Engineer: The target is a surface antigen domain-containing protein from Burkholderiales, possibly just one domain of it, and the binder is a nanobody.

Target sequence: MKRFLTIMVLLGGVATSVQAQSNLRFLQNTPISKFKGADTELLTKALNQALDTGEDGTPVTWKNNDTGSSGSITPSKDPEGRSNCRKALVKNRHQKLYNATEAVFCKANDKWKLVSN

Starting nanobody: QVQLVESGGGLVQAGGSLRLACIASGRTSEIYAFAWFRQAPGKEREFVAAIIWDEDSTYYGESVKGRFTISRDNAKNTVYLQMNRLKPEDTAVYFCAATQGGSFYYDDPNSYHFWGQGTQVTVSS

The two are predicted to dock like this:
């Protein structure tokens, strides 16, 4: 269950890649399933900022008052100690609906790729 | 698991104030929302207030907006409900609730996994 919810974040700024599309229906009752394009852009920017330069334990937040969407990404150390990887606690909201998930990202070819959740 | 214990209930005159506390213990590191609900005799459980993450994400039921304030002390794993300008209609058992994950609606009691036993608040005329 939780692994499918975070696969969409794996792709950085591309939430609709071919692999991510087969998992979108699994997210129907999650905030991210209700995000518009502007929400996804804000989420992606905050995720990259948190993973690139964010301090462990300090959330990077985003908010879109037009849609009632918001979230935060809190980076921390990779559980396996890999130097090119970071764990992220991703919290999302759409209106009254909230969720949170943890995922591990590793940097390959200058891009963050989801490797587990 | 998580255990929640409410305190601070009692009898108060209309116009008065009370402060409820909810102390969380056990596996509290993954709690990411707390809420207060209340239930008067013969009525359904009503959403009162919720706090998500930190203090910047607080929500209130329409009947208590402007009078009640929810706050959190993360160091003490404690959530407070400050109740001002109390009315007889606020008479109820007040329950603290918490959730540790998954998707949830902050005002839906079915979204919360852990519940206290409740504390009685009685507001006299």
């Amino acid at each position: 269950m939780k692994r499918f919810l975070t696969i969409m974040v794996l792709l950085g700024g591309v939430a609709t890649s071919v692999q991510a599309q087969s998992n979108l229906r699994f997210l129907q009752n999650t905030p991210i399933s209700k995000f518009k394009g502007a929400d996804t852009e804000l989420l992606t920017k905050a995720l990259n900022q948190a993973l690139d330069t964010g301090e462990d334990g300090t959330p990077v937040t985003w908010k879109n008052n037009d849609t009632g969407s918001s979230g935060s990404i809190t980076p921390s150390k990779d559980p396996e100690g890999r130097s090119n990887c970071r764990k992220a606690l991703v919290k999302n909201r759409h209106q009254k609906l909230y969720n949170a998930t943890e995922a591990v990202f590793c940097k390959a070819n200058d891009k963050w790729k989801l490797v587990s959740n | 698991q998580v255990q929640l214990v409410e305190s601070g209930g009692g009898l108060v005159q209309a116009g008065g104030s009370l402060r409820l506390a909810c102390i969380a213990s056990g596996r509290t590191s993954e709690i990411y929302a707390f809420a207060w609900f209340r239930q008067a005799p013969g009525k359904e459980r009503e959403f009162v207030a919720a706090i998500i993450w930190d203090e910047d994400s607080t929500y209130y039921g329409e009947s208590v907006k402007g009078r009640f304030t929810i706050s959190r002390d993360n160091a003490k794993n404690t959530v407070y409900l400050q109740m001002n300008r109390l009315k007889p209609e606020d008479t109820a058992v007040y329950f603290c609730a918490a959730t540790q994950g998954g998707s949830f609606y902050y005002d839906d009691p079915n979204s919360y996994h852990f519940w206290g036993q409740g504390t009685q608040v009685t507001v006299s005329s």

Where do they meet?

Analyst: Mainly along target residues K96 to A100, with K91 and R93 on a neighbouring strand and the loop residue N29 nearby. Numbering runs sequentially along each chain, without an antibody scheme. Every structure and binding effect discussed here is computed rather than measured. Each variant is compared with the reference, the best design so far.

Engineer: What does W53->D/S57->M/S103->Y/Y105->E do to the nanobody?

Analyst: Predicted affinity decreases. In CDR2, D53 replaces packing on target K91 with a salt bridge, and M57 reaches target R93. In CDR3, Y103 trades serine's hydrogen bonds for packing on target T30, P31 and L97, while E105 loses contact with target K96. No single change can be blamed.

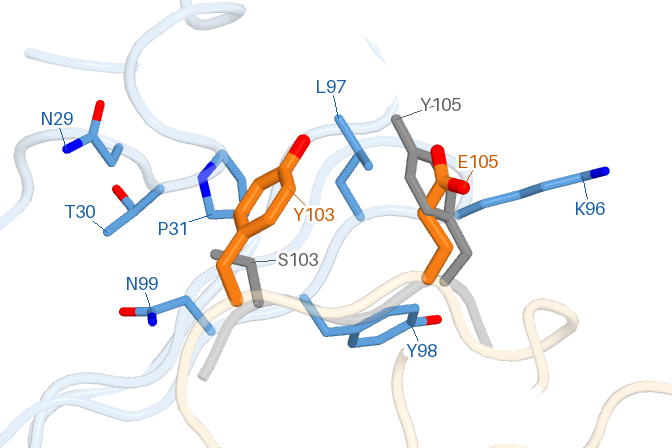
S103->Y and Y105->E near target N29, K96 and L97, with old side chains gray, new ones orange and target residues blue. Here and below, any dashes link polar atoms that lie close in one sampled model; a bond that most other predictions lack is treated as absent in the text.

Engineer: And Y105->F/Y106->K/D107->Q?

Analyst: That variant is far inferior by the score and has no reliable pose. All three original CDR3 residues touch target K96. Removing D107's salt bridge and adding a positive charge near that lysine may be unfavorable.

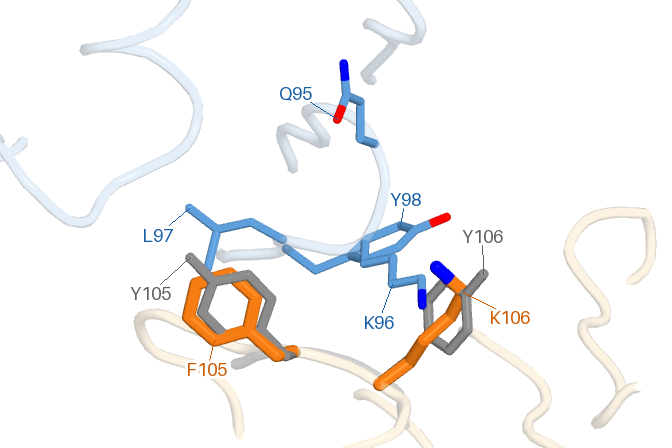
Y105->F and Y106->K laid onto the earlier design's pose, beside target Q95 to Y98.

Engineer: What about Y105->L alone?

Analyst: Predicted affinity decreases. Leucine still rests against target K96 and L97, but binder S103 loses its hydrogen bond to the target's N29 backbone. The broad tyrosine ring may help position the loop.

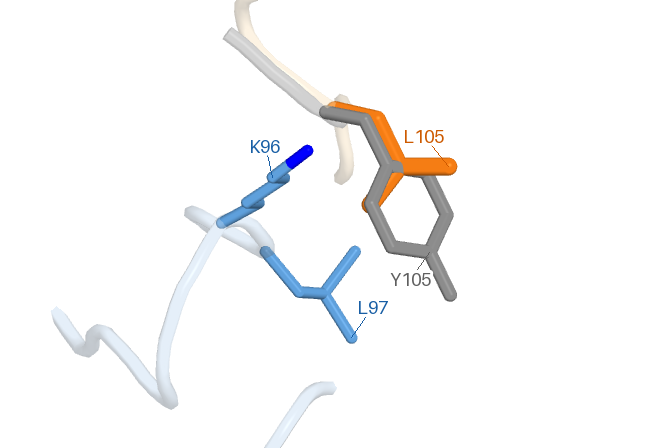
Y105->L beside target K96 and L97.

Engineer: How does S103->L fare?

Analyst: Predicted affinity decreases sharply. Serine hydrogen-bonds to target N99 and the N29 backbone, which leucine's side chain cannot do. That loss is a plausible cause, though the variant's placement is uncertain.

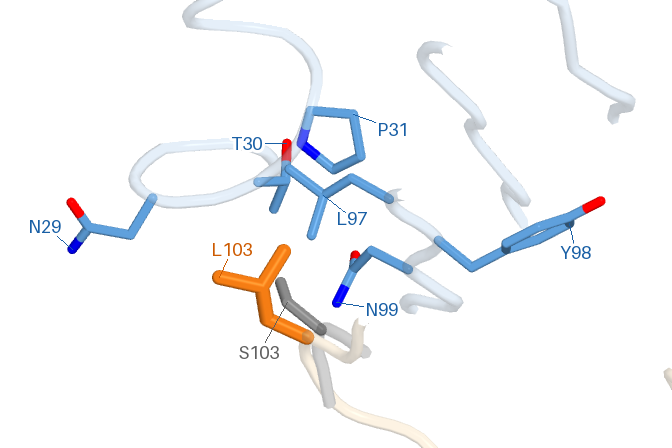
S103->L among target N29 to P31 and L97 to N99.

Engineer: What comes of Y32->T/I52->L/Y106->F/D107->Y?

Analyst: It is far inferior by the score, with no dependable pose. In the reference, binder Y32, I52 and Y106 all lie against target Y98, and binder D107 pairs with target K96, so several supports are altered together.

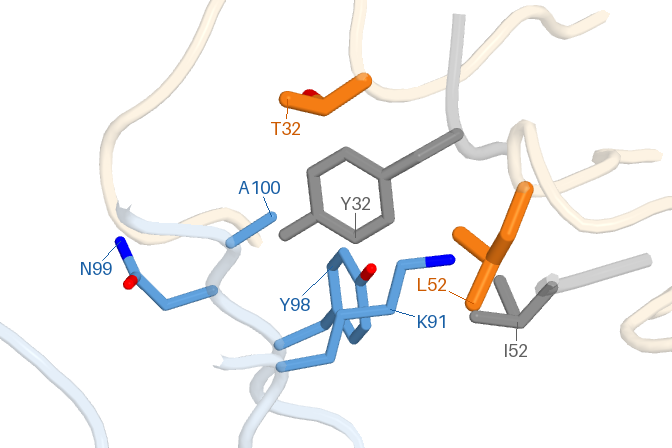
Y32->T and I52->L near target K91 and Y98 to A100.

Engineer: And W53->K/S103->L/Y106->F?

Analyst: Predicted affinity decreases greatly, and the binding geometry is unresolved. L103 is already costly alone. Replacing the tryptophan against target K91 with lysine could add charge repulsion, while F106 removes a hydroxyl.

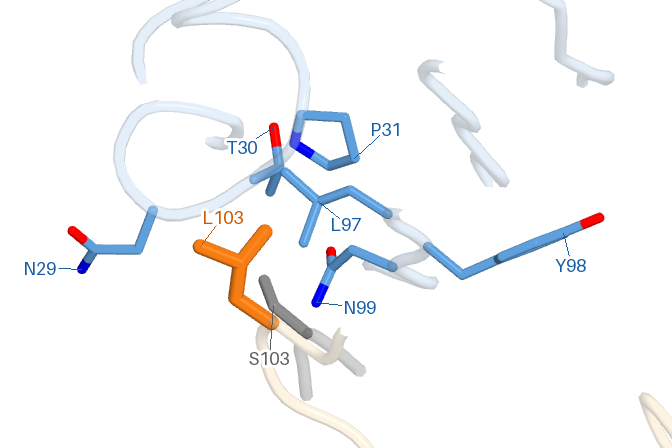
S103->L near target N29, L97 and N99.

Engineer: What does S103->D do?

Analyst: It is inferior by the score. No trustworthy pose shows why, but aspartate's side chain cannot donate a hydrogen bond to the target's N29 backbone as serine's can. Polarity alone seems insufficient.

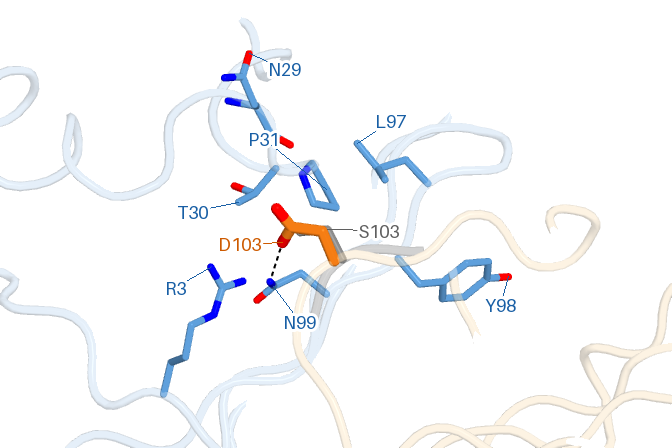
S103->D with target R3, N29 and N99.

Engineer: What about Y32->E, in CDR1?

Analyst: Predicted affinity increases, and this becomes the reference. Tyrosine lies against target K91 and Y98 to A100 and hydrogen-bonds to the N99 backbone, whereas glutamate only grazes A100. Binder W53 gains packing on target A100, perhaps because it has more room, though the contacts do not fully explain the gain.

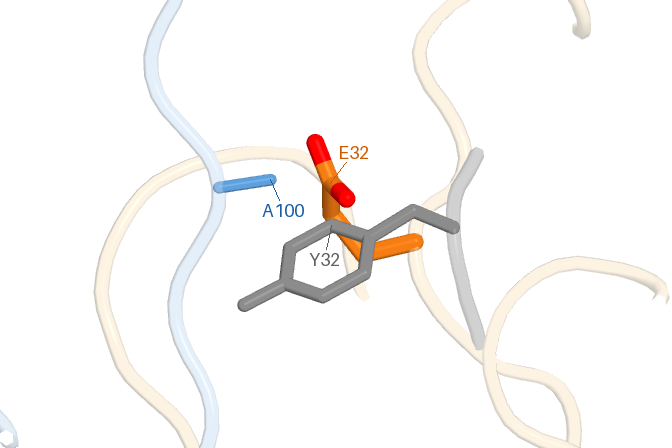
Y32->E beside target A100, with the old binder laid onto the new pose.

Engineer: With E32 in place, how does G102->H/Y105->E/Y106->E/D107->E compare?

Analyst: By the score it is far inferior, and it cannot be placed reliably. The two tyrosines that cover target K96 to Y98 are gone, and histidine adds bulk where glycine skims target Y98 and N99. Three adjacent glutamates may also repel each other.

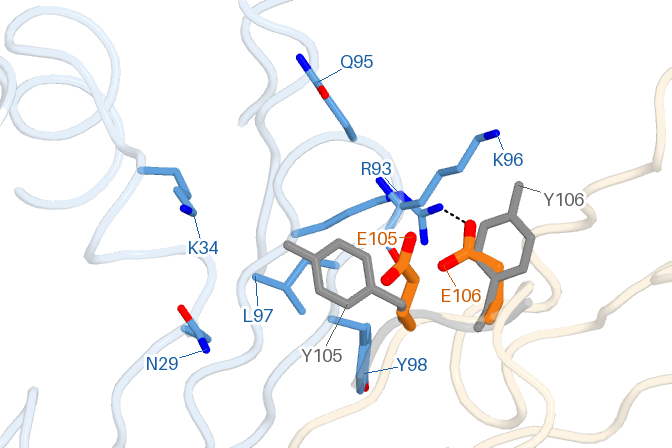
Y106->E and Y105->E near target R93 and K96 to Y98.

Engineer: And E32->H/S103->E/Y106->V?

Analyst: There is a large decrease in predicted affinity, with no clear pose. Binder E32 has little contact to lose. Glutamate may fit poorly in serine's place between target N29 and N99, and valine removes a ring from target K96 and Y98.

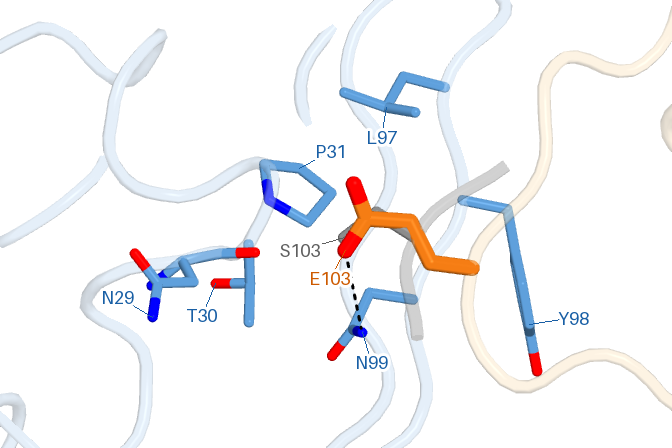
S103->E beside target N29, P31 and N99.

Engineer: What happens with E55->D/G101->S/S103->N?

Analyst: The variant is far inferior by the score. Positions 55 and 101 make no lasting contact before or after, and N103 only brushes the site where serine hydrogen-bonds. Binder D54 gains a salt bridge to target K91, and binder G102 a backbone bond to target A100, but binder W53 leaves target K91, Y98 and A100. That loss may outweigh the gains.

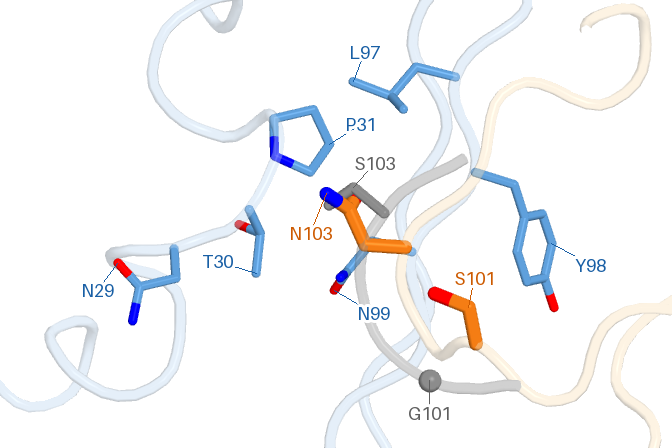
S103->N and G101->S with target N29 to P31 and L97 to N99.

Engineer: How about S57->F/Y59->N/S103->D/F104->L?

Analyst: Predicted affinity decreases steeply, leaving the pose in doubt. Binder Y59 and F104 both press against target Y98, and Y59 hydrogen-bonds to it. Losing both rings probably compounds the cost of D103. Binder S57 has no regular contact in the reference.

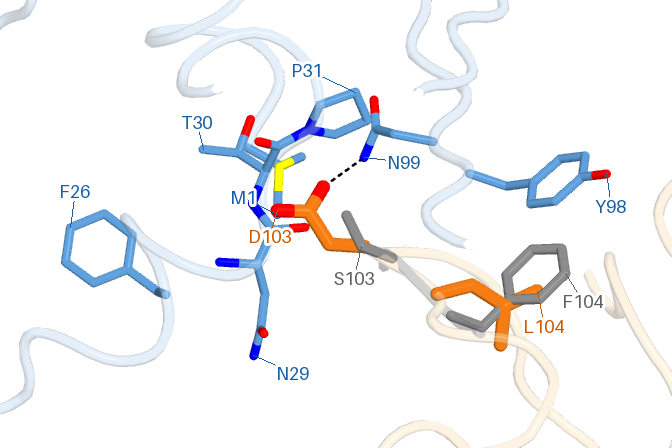
S103->D and F104->L near target N29, Y98 and N99.

Engineer: And E32->M/E55->Q/F104->D/Y106->L?

Analyst: It is far inferior by the score, without a credible pose. Binder F104 and Y106 pair their backbones with target Y98 and K96, and both pack against Y98. Aspartate in particular is probably a poor partner for that aromatic ring.

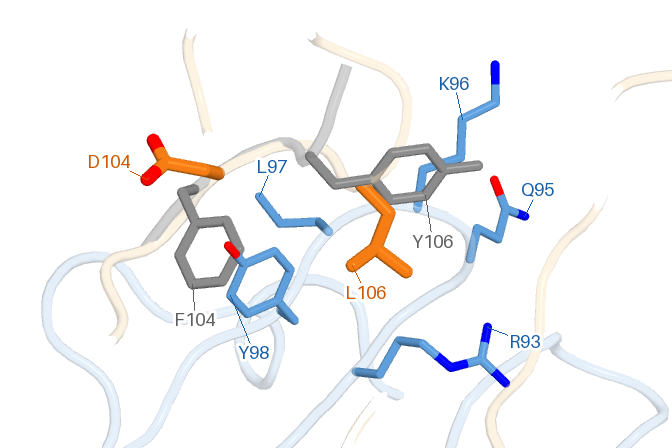
Y106->L and F104->D beside target R93, K96 and Y98.

Engineer: What does I52->E/G102->N/S103->R give?

Analyst: A large decrease in predicted affinity. Binder E52 stays on target Y98 and, like binder E55, forms a salt bridge with target R93. N102 hydrogen-bonds to target N99 and A100, while R103 keeps the bond to target N29 but loses that to N99. Binder W53 again comes off target K91, Y98 and A100, suggesting that extra polar contacts do not replace its packing.

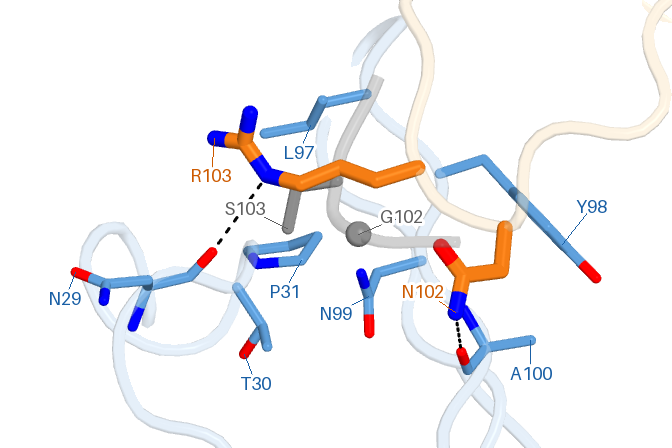
S103->R and G102->N with target N29, L97, N99 and A100.

Engineer: And E32->I/W53->L/S103->N/F104->V?

Analyst: This is far inferior by the score, and its docking is uncertain. The reference's W53 spans target K91 and Y98 to A100, and its F104 sits on Y98. Smaller aliphatic side chains may cover that surface poorly.

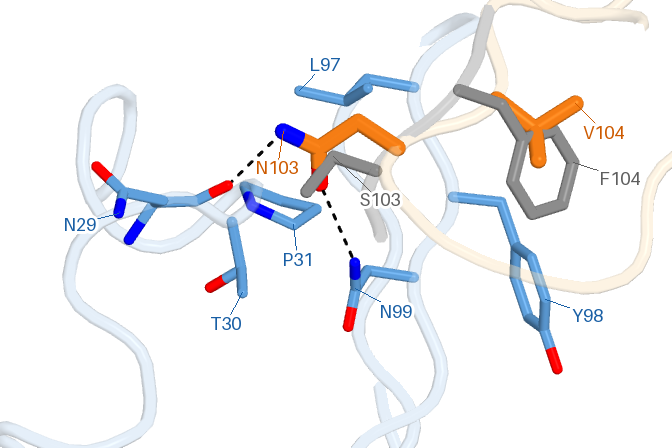
S103->N and F104->V near target N29, Y98 and N99.

Engineer: What about G102->S alone?

Analyst: Predicted affinity decreases. Glycine only skims target Y98 and N99, whereas serine's backbone hydrogen-bonds to target N99 and A100. These contacts do not explain the decline.

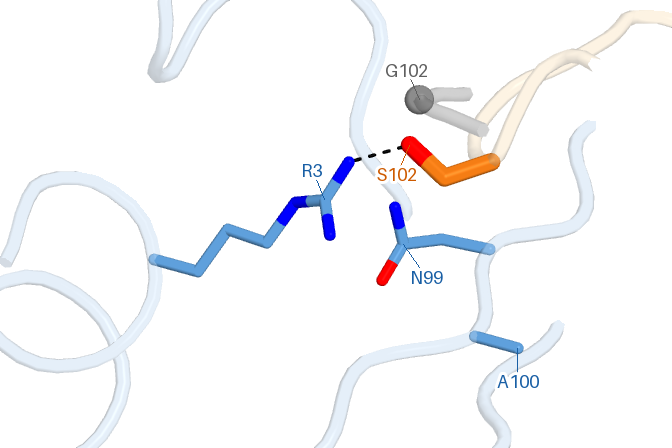
G102->S with target R3, N99 and A100.

Engineer: How does Y59->Q/S103->T/Y106->A/H113->D fare?

Analyst: It is superior by the score, and all four changes carry forward. Q59 keeps the packing and hydrogen bond with target Y98, and adds packing on K96 and a bond to the Q95 backbone. T103 bonds to target N99 but no longer to N29. A106 loses packing on target K96 yet retains its backbone bond there and still touches Y98. Binder G102 gains a backbone bond with target A100, while position 113 stays out of steady contact. The credit cannot be divided among them.

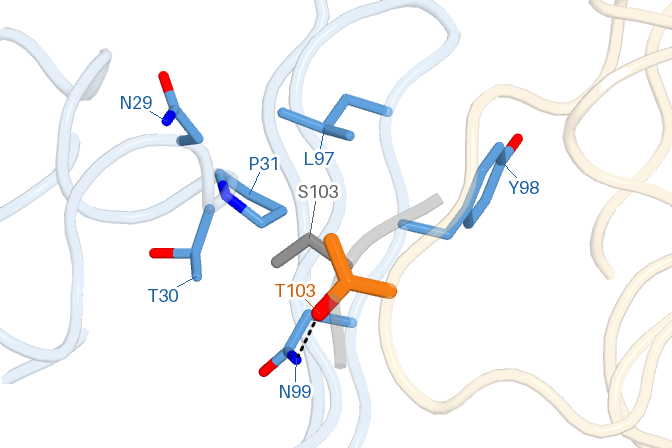
S103->T beside target N29, L97 and N99.

Engineer: From that reference, what does G102->S/T103->N/S111->N do?

Analyst: Predicted affinity increases, and these changes are kept. N103 retains the hydrogen bond to target N99, restores the one to the N29 backbone, and packs against T30 and N99. Its amide, both donor and acceptor, plausibly suits this gap. S102 keeps the backbone pairing with target A100, and position 111 makes no sustained contact either way. S102 and N103 each appear in inferior variants too, so their effects may depend on the surrounding residues.

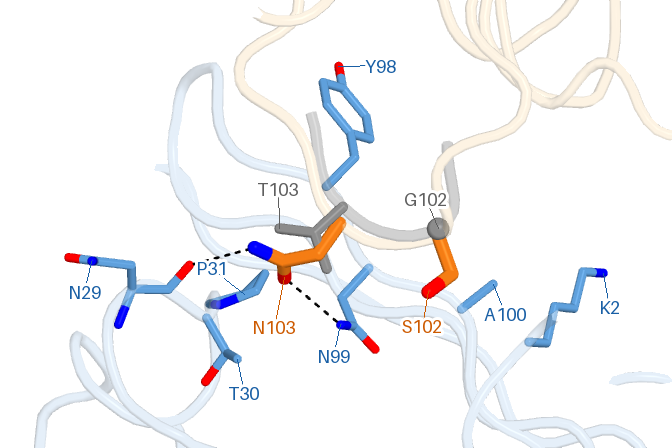
T103->N and G102->S with target N29, T30, N99 and A100.

Engineer: Which design is best overall?

Analyst: That last variant, which is far superior to the start by the score and has a confidently predicted interface. It carries Y32->E/Y59->Q/G102->S/S103->N/Y106->A/S111->N/H113->D.

Final nanobody: QVQLVESGGGLVQAGGSLRLACIASGRTSEIEAFAWFRQAPGKEREFVAAIIWDEDSTQYGESVKGRFTISRDNAKNTVYLQMNRLKPEDTAVYFCAATQGSNFYADDPNNYDFWGQGTQVTVSS

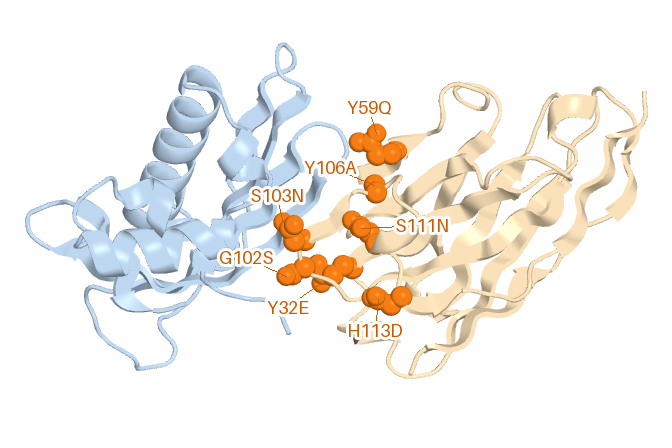
The final complex, with the target pale blue, the binder pale orange and side chains that differ from the start as orange spheres.

Engineer: So what does this target want from a binder?

Analyst: The predictions favor a CDR3 that runs alongside the target's strand, with binder positions 102, 104 and 106 pairing backbone to backbone with target A100, Y98 and K96. They favor aromatic F104 on target Y98 and Y105 over target K96 and L97, with binder D107 beside that lysine. Alanine can suffice at 106. Position 103 does best with a compact, neutral side chain that hydrogen-bonds to target N99 and ideally N29.

In CDR2, they favor I52 on target Y98, W53 spread across target K91 and Y98 to A100, and a hydrogen-bonding partner for Y98 at 59, such as glutamine. At binder position 32, glutamate is preferred to tyrosine.

They disfavor leucine or aspartate at 103 and leucine at 105. Less certainly, since the evidence comes from combined changes, they also disfavor other bulky or charged residues at 103, replacing F104 or D107, and giving up W53's packing in exchange for salt bridges.